Q: The target is a CopC domain-containing protein from Alphaproteobacteria, with this sequence: MFKTILTLLFIFYANISFSHSQLTDILPKNNIVYTKKPPKIELTFRSKVKLIKIDLNRKSGETKNIKLNLNSYKERTKKFTLPMPNITSGKYEIFWRALSPDGHIIKGKSVFEVK

The starting design is an 89-residue minibinder: SEAELQDQMDDLELLLEYNKKAHQSDLTPAEMAELVRVQRVLVADLEEARRQSRAYSPELQRRVQRTYDEAREALAQFEERDREMRAAQ

In silico complex, binder last:
């Protein structure tokens, strides 16, 4: 009985954590240092979403914001593949916002470095 | 906290501007209905934000109220177009 209750609480807690995360994969990988410029930015979601904004921000040296083009993605989809802009060595942040199926904004960020 | 509500308002305002731009395009009846559904959720979220803002600065209260009013006006326009498109079928 106690083990069953603890198992149910763990499942409940895990489900709550899972329901707040829609992004399942991102390239460049978060917190990775690359020796060569990664060729693409790629986001994969659990469900079909509308990606409404994605920016690439330089966080080291001269600050720069690059708004990435989403024109090829008119419909909801699970996977977004964008070419990496022509960037130099430095620390970068990807910041994105998407419209979930239930009509709410979801967002996140990822950081990487290019040596 | 007030910072969290300000951060949420950034997101809600972005979605409002996105929805207004979408409304200016050619839409199928299904796309128009979806836009109305999404805008209704946005208005409901802004109604809650307005309630929460009462605990915070007058400046934030005014920001939320303006965005709520704008979102309500947009919803009315979207609903009118949705009705017109359905009546034309």
């Amino acid at each position: 009985m106690f083990k069953t209750i603890l198992t149910l609480l763990f499942i409940f807690y895990a489900n709550i954590s899972f329901s707040h995360s829609q992004l399942t994969d991102i390239l460049p990988k978060n917190n990775i240092v690359y020796t060569k410029k990664p060729p693409k930015i790629e986001l994969t979601f659990r469900s079909k979403v509308k990606l409404i904004k994605i920016d690439l921000n330089r966080k080291s040296g001269e600050t720069k914001n690059i708004k990435l083009n989403l024109n090829s993605y008119k419909e909801r989809t699970k996977k977004f593949t964008l070419p990496m802009p022509n960037i130099t060595s430095g620390k970068y942040e990807i910041f994105w916002r998407a419209l979930s199926p239930d009509g709410h904004i979801i967002k996140g960020k990822s950081v990487f470095e290019v040596k | 906290s007030e910072a969290e509500l300000q951060d949420q308002m950034d997101d809600l305002e972005l979605l409002l501007e996105y929805n207004k731009k979408a409304h200016q395009s050619d839409l199928t009846p299904a796309e128009m209905a979806e836009l109305v559904r999404v805008q209704r959720v946005l208005v409901a979220d802004l109604e809650e934000a307005r309630r929460q803002s009462r605990a915070y600065s007058p400046e934030l209260q005014r920001r939320v109220q303006r965005t709520y009013d704008e979102a309500r006006e947009a919803l009315a326009q979207f609903e009118e177009r949705d009705r017109e498109m359905r009546a034309a079928q």

A: All the structures and binding outcomes discussed here are computed, not measured.

Q: Is the binder variant E34W+V38S+V41L worth synthesizing if I want tighter binding?

A: No, it is predicted to bind far worse. On the binder's second helix, E34 forms a salt bridge with target R76, V38 rests against target L99, and V41 against target G103 and H104. The variant has no reliable placement. Losing a charge pair while disturbing a close hydrophobic fit could explain that. The starting sequence remains the working design.

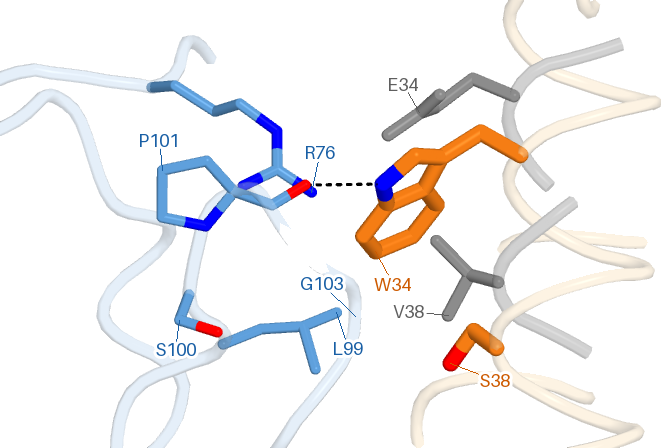
E34W and V38S are shown near target R76, L99 and P101, with old side chains gray, new ones orange and target residues blue. These views use one predicted model apiece and draw its polar contacts as dashes; the discussion ignores those that don't recur across predictions.

Q: Does L14A+V38F+V41T reduce affinity for the target?

A: Yes, predicted affinity falls sharply. L14, on the binder's first helix, nestles against target I52, K53 and R97. Alanine may leave a gap there, phenylalanine may crowd target L99, and threonine adds polarity where valine packed. No dependable pose emerges to distinguish these possibilities.

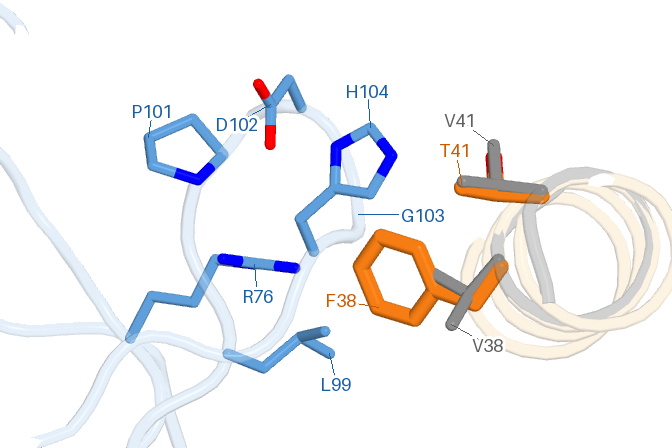
V38F and V41T are overlaid on the earlier pose beside target L99, G103 and H104.

Q: In the model, does D10N+E17S+Q77E tighten or loosen the complex?

A: It loosens it greatly, leaving no convincing bound arrangement. Binder D10 and E17 on the first helix and Q77 on the third have no lasting target partners, so the contacts do not explain this result.

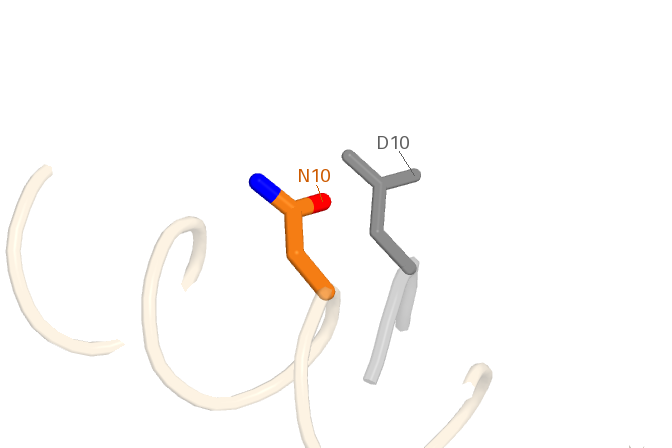
D10N is shown with no target residue near enough to draw.

Q: In which direction does D7E push binding?

A: Nowhere; predicted binding stays about level. Either acid at this first-helix position pairs with target K107, whose flexible side chain may accommodate both lengths. The working design keeps D7.

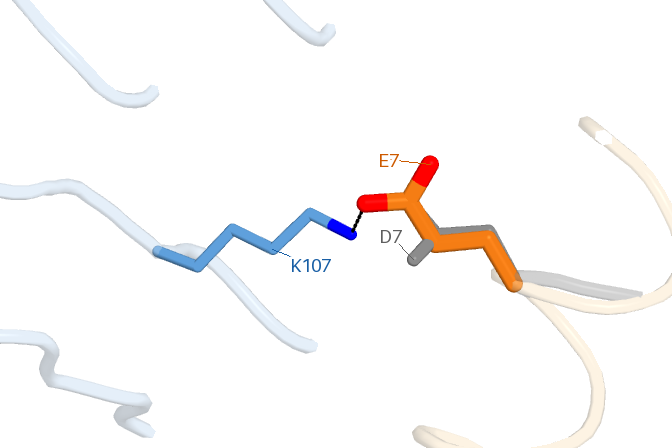
D7E appears beside target K107, with the old binder overlaid on the new pose.

Q: Would L15K+R37A be worth making for a tighter binder?

A: No, it probably binds far worse, and the model cannot place it with confidence. Binder L15 lies against target L99 and I105, a hydrophobic patch where burying lysine would likely be costly. Removing binder R37 ends a close approach to the similarly charged target R76, but also sacrifices a hydrogen bond to the backbone of target P101.

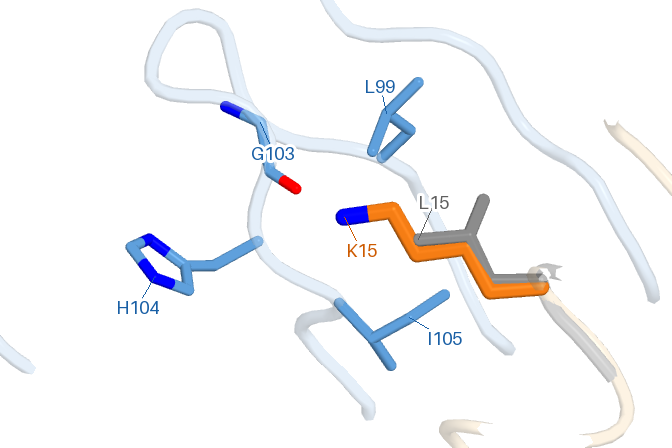
L15K is overlaid on the earlier pose near target L99 and I105.

Q: Does L14Q+V41S lower affinity?

A: Yes, the prediction is much weaker, with no settled pose. Binder L14 packs against target I52, K53 and R97, and binder V41 against target G103 and H104. Both become polar, which plausibly weakens packing on two helices at once.

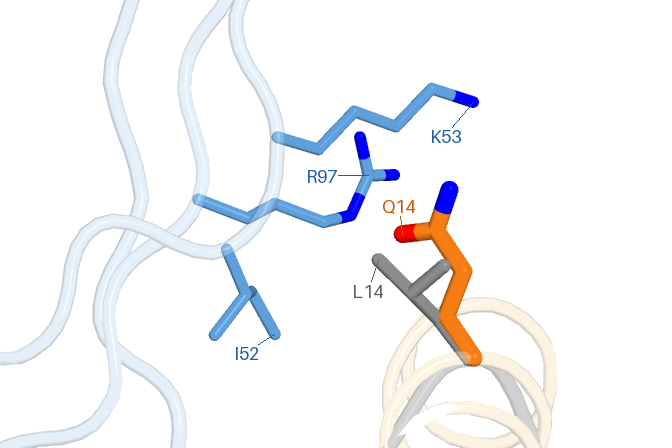
L14Q is superimposed on the earlier pose beside target I52, K53 and R97.

Q: Does A22E+E48Q tighten or loosen the modelled complex?

A: It tightens it. Binder A22, on the first helix, has no steady partner, whereas glutamate reaches target K50 to form a salt bridge. Binder position 48, on the second helix, makes no regular contact before or after. The new bridge is a plausible cause, though the changes come together. Both enter the working design.

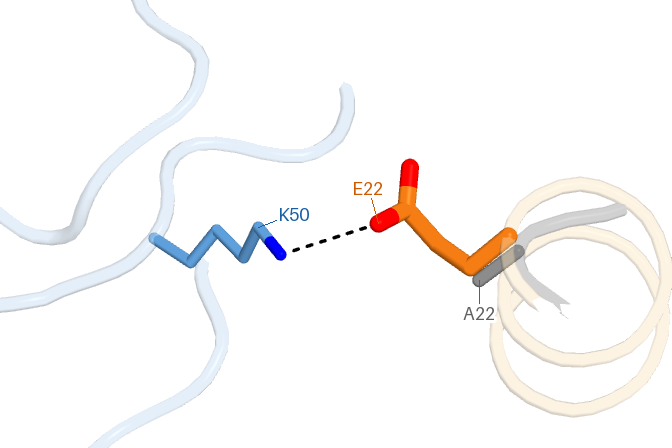
A22E is shown with target K50.

Q: Which way does D11M+L15F move binding?

A: Steeply downward in the prediction, with no trustworthy pose. Binder D11, on the first helix, forms salt bridges with target R97 and K107, which methionine cannot do. Phenylalanine keeps binder position 15 hydrophobic but may fit poorly against target L99 and I105.

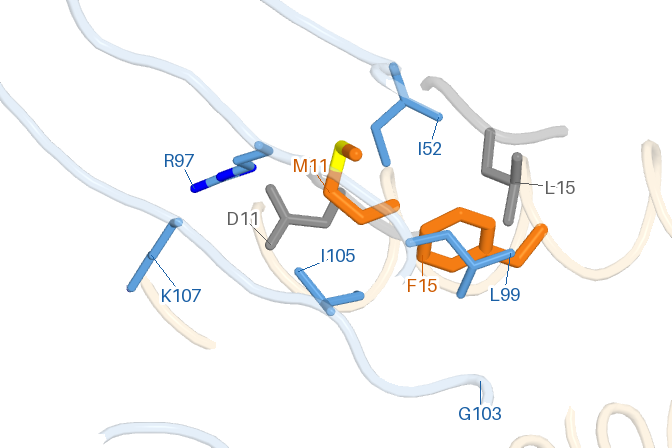
D11M and L15F are shown among target R97, L99, I105 and K107.

Q: Is D11T+D26E+D45R worth synthesizing for stronger binding?

A: No, expected binding is far worse. Binder T11 hydrogen-bonds to target R97 and touches target I52 and I105, but lacks aspartate's salt bridges. On the second helix, D45R trades a hydrogen bond to target H104 for a graze of target G103, while E26, in a binder loop, just brushes target K74.

The pose also shifts. Binder D7 now pairs with target R97, and binder Q8 and L12 meet target I105, while binder L14, L15 and Y18 lose their packing against target R97, I105 and I52, respectively. The new contacts apparently fail to compensate.

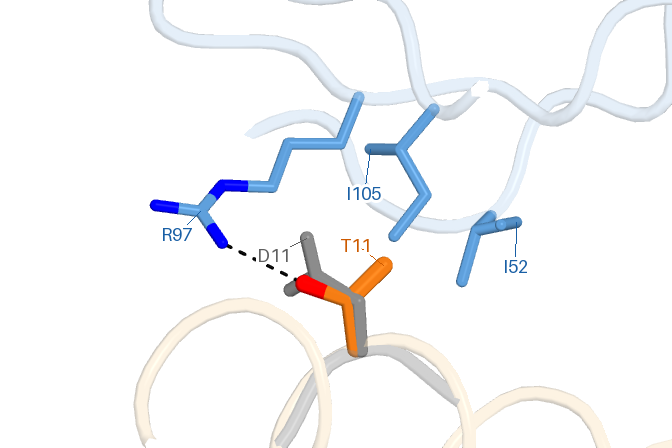
D11T appears with target I52, R97 and I105, with the old binder overlaid on the new pose.

Q: Does E31Q reduce affinity?

A: No, predicted affinity is about the same. Binder E31, on the second helix, has no consistent contact, while glutamine hydrogen-bonds to target E75. That bond may do little more than replace bonds to water. The working design keeps E31.

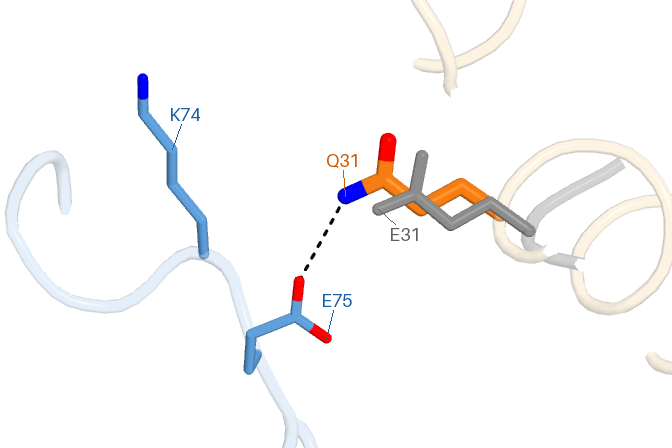
E31Q is shown near target K74 and E75.

Q: In the model, is the complex tighter or looser with D45A?

A: Much looser, and its arrangement becomes uncertain. Alanine cannot make the hydrogen bond from binder D45 to target H104. As the only change in this round, it suggests that this polar contact is an important anchor.

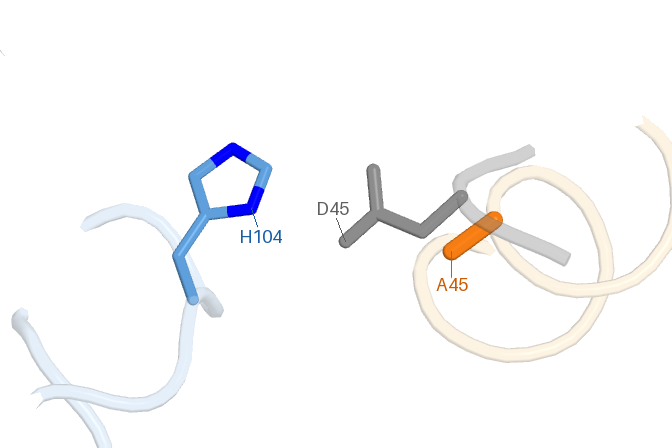
D45A is shown beside target H104.

Q: In which direction does E22A+A30E push binding?

A: Downward, by the prediction. The salt bridge from binder E22 to target K50 disappears, and binder V41 loses touch with target G103. Binder position 30, on the second helix, has no steady partner either way. This supports a role for the bridge, though A30E could also contribute.

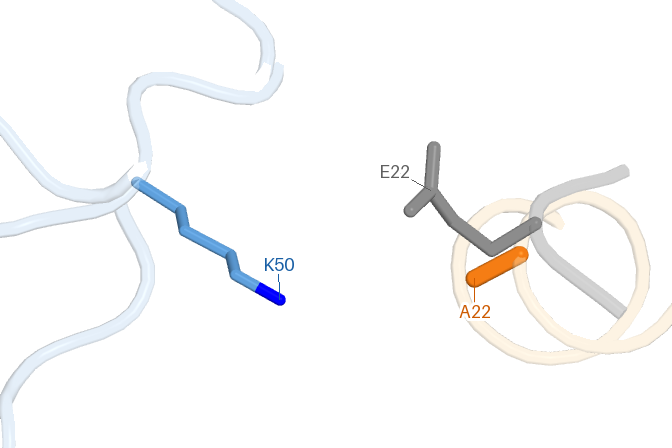
E22A is shown beside target K50.

Q: Would D45E be worth making to improve binding?

A: No, it is predicted to bind worse. Glutamate still hydrogen-bonds to target H104 and also leans against it, but binder D7 loses its bridge to target K107 and binder V41 its contact with target G103. The extra length may nudge the binder out of position, a smaller penalty than losing the bond with alanine.

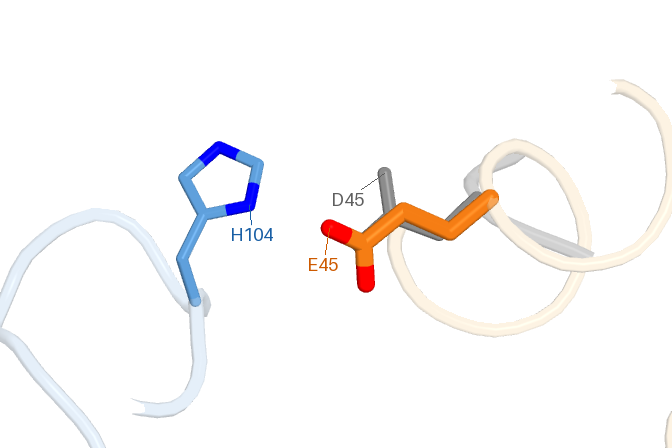
D45E is shown with target H104.

Q: Does D11N weaken affinity?

A: Yes, by a large margin in the model. Asparagine still touches target I105 and hydrogen-bonds to target R97, but the salt bridges to target R97 and K107 are gone. Since size hardly changes, the negative charge appears to matter greatly.

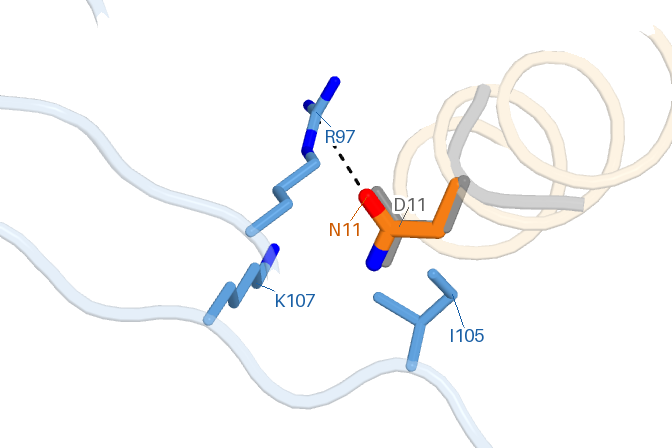
D11N is shown among target R97, I105 and K107.

Q: Does L5M+D7E+R72Q tighten or loosen the computed complex?

A: It tightens it, and all three changes join the working design. Binder E7 pairs with target K107 as D7 did. Binder positions 5 and 72, on the first and third helices, make no lasting target contact before or after, and binder D11 stops packing against target K107 while keeping the salt bridge. D7E alone was neutral earlier, and these contacts do not explain the gain.

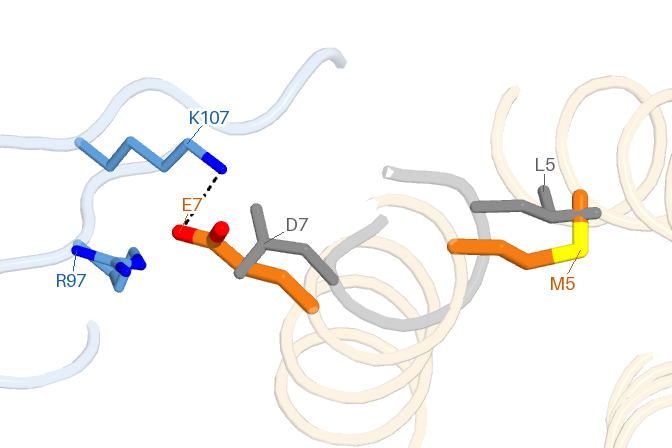
D7E and L5M are shown with target R97 and K107.

Q: Where does D11P+L14Y+L15V take binding?

A: Far downward in the model, with no credible pose. Proline removes the salt bridges to target R97 and K107 and may distort the binder's first helix. Tyrosine could crowd target I52, K53 and R97, while valine may fall short of target L99.

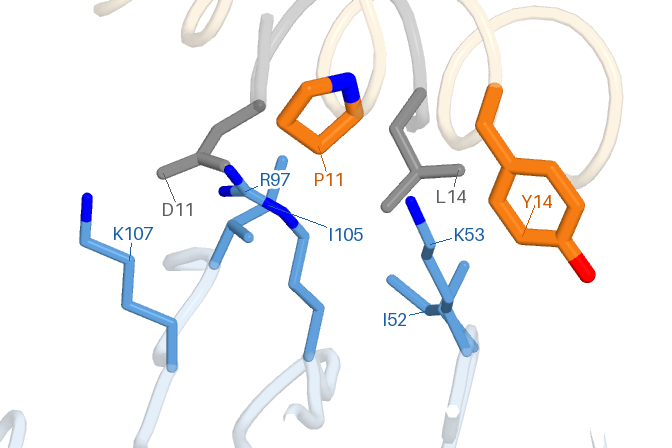
L14Y and D11P are shown near target I52, K53, R97 and K107.

Q: Is E7F+D11E worth synthesizing for a tighter hold?

A: No, the expected hold is far weaker, and the placement is unreliable. Phenylalanine cannot replace the bridge from binder E7 to target K107. D11E preserves charge, but its longer reach may not suit target R97 and K107. Neither change can be blamed alone.

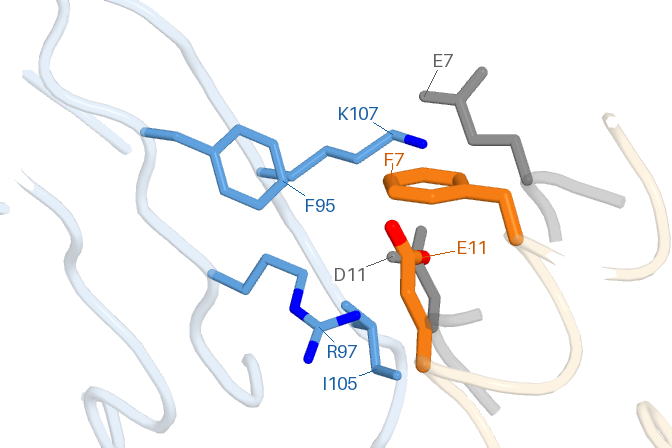
D11E and E7F are shown with target F95, R97, I105 and K107.

Q: Does E7I+L15G reduce affinity?

A: Yes, computed affinity drops greatly, and no clear pose remains. Isoleucine gives up the charge pair with target K107. Glycine removes the side chain resting on target L99 and tends to destabilize helices, so both packing and shape may suffer.

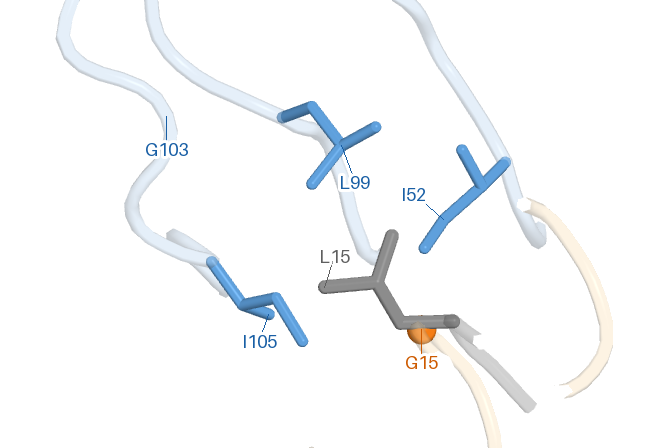
L15G is shown near target I52, L99 and I105.

Q: In the model, does E34D tighten or loosen the complex?

A: It tightens it, and the change is kept. Both acids at this second-helix position form a salt bridge with target R76. The shorter aspartate may hold it with better geometry or less loss of flexibility, though the contact alone does not show why.

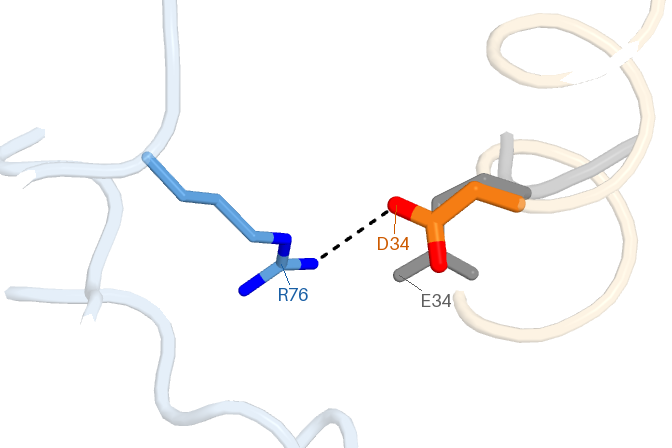
E34D is shown beside target R76.

Q: Which design comes out best overall?

A: The one carrying L5M+D7E+A22E+E34D+E48Q+R72Q, which is predicted to bind far better than the start and has a confidently modelled interface: SEAEMQEQMDDLELLLEYNKKEHQSDLTPAEMADLVRVQRVLVADLEQARRQSRAYSPELQRRVQRTYDEAQEALAQFEERDREMRAAQ

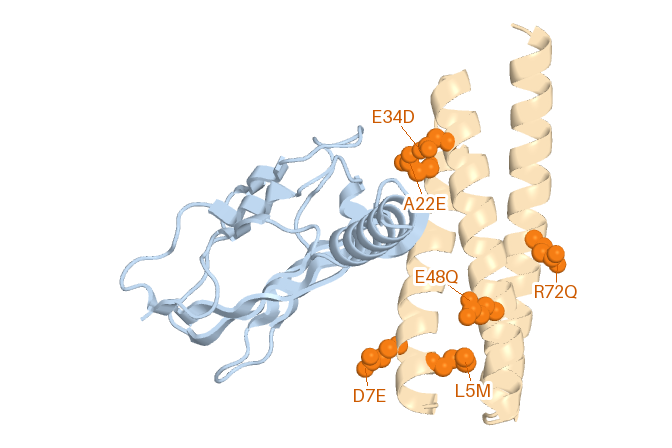
The whole final complex is shown with the target pale blue, the binder pale orange and the side chains that differ from the start as orange spheres.

Q: What does this target want from a binder?

A: The predictions favor hydrophobic packing against the target's strands, surrounded by well-placed acids. Binder L14 covers target I52, K53 and R97, binder L15 meets target L99 and I105, and binder Y18 lies against target K50 and I52. On the second helix, V38 and V41 meet target L99 and H104, while binder R37 hydrogen-bonds to the backbone of target P101.

Single changes give the clearest evidence, favoring aspartate at binder position 11 for target R97 and K107, at 34 for target R76, and at 45 for target H104. Glutamate at binder position 22, facing target K50, also looks useful.

The predictions argue against neutralizing binder D11 and against trimming or lengthening binder D45. They also disfavor polar or differently sized replacements for binder L14, L15, V38 and V41, although that evidence comes only from combined changes.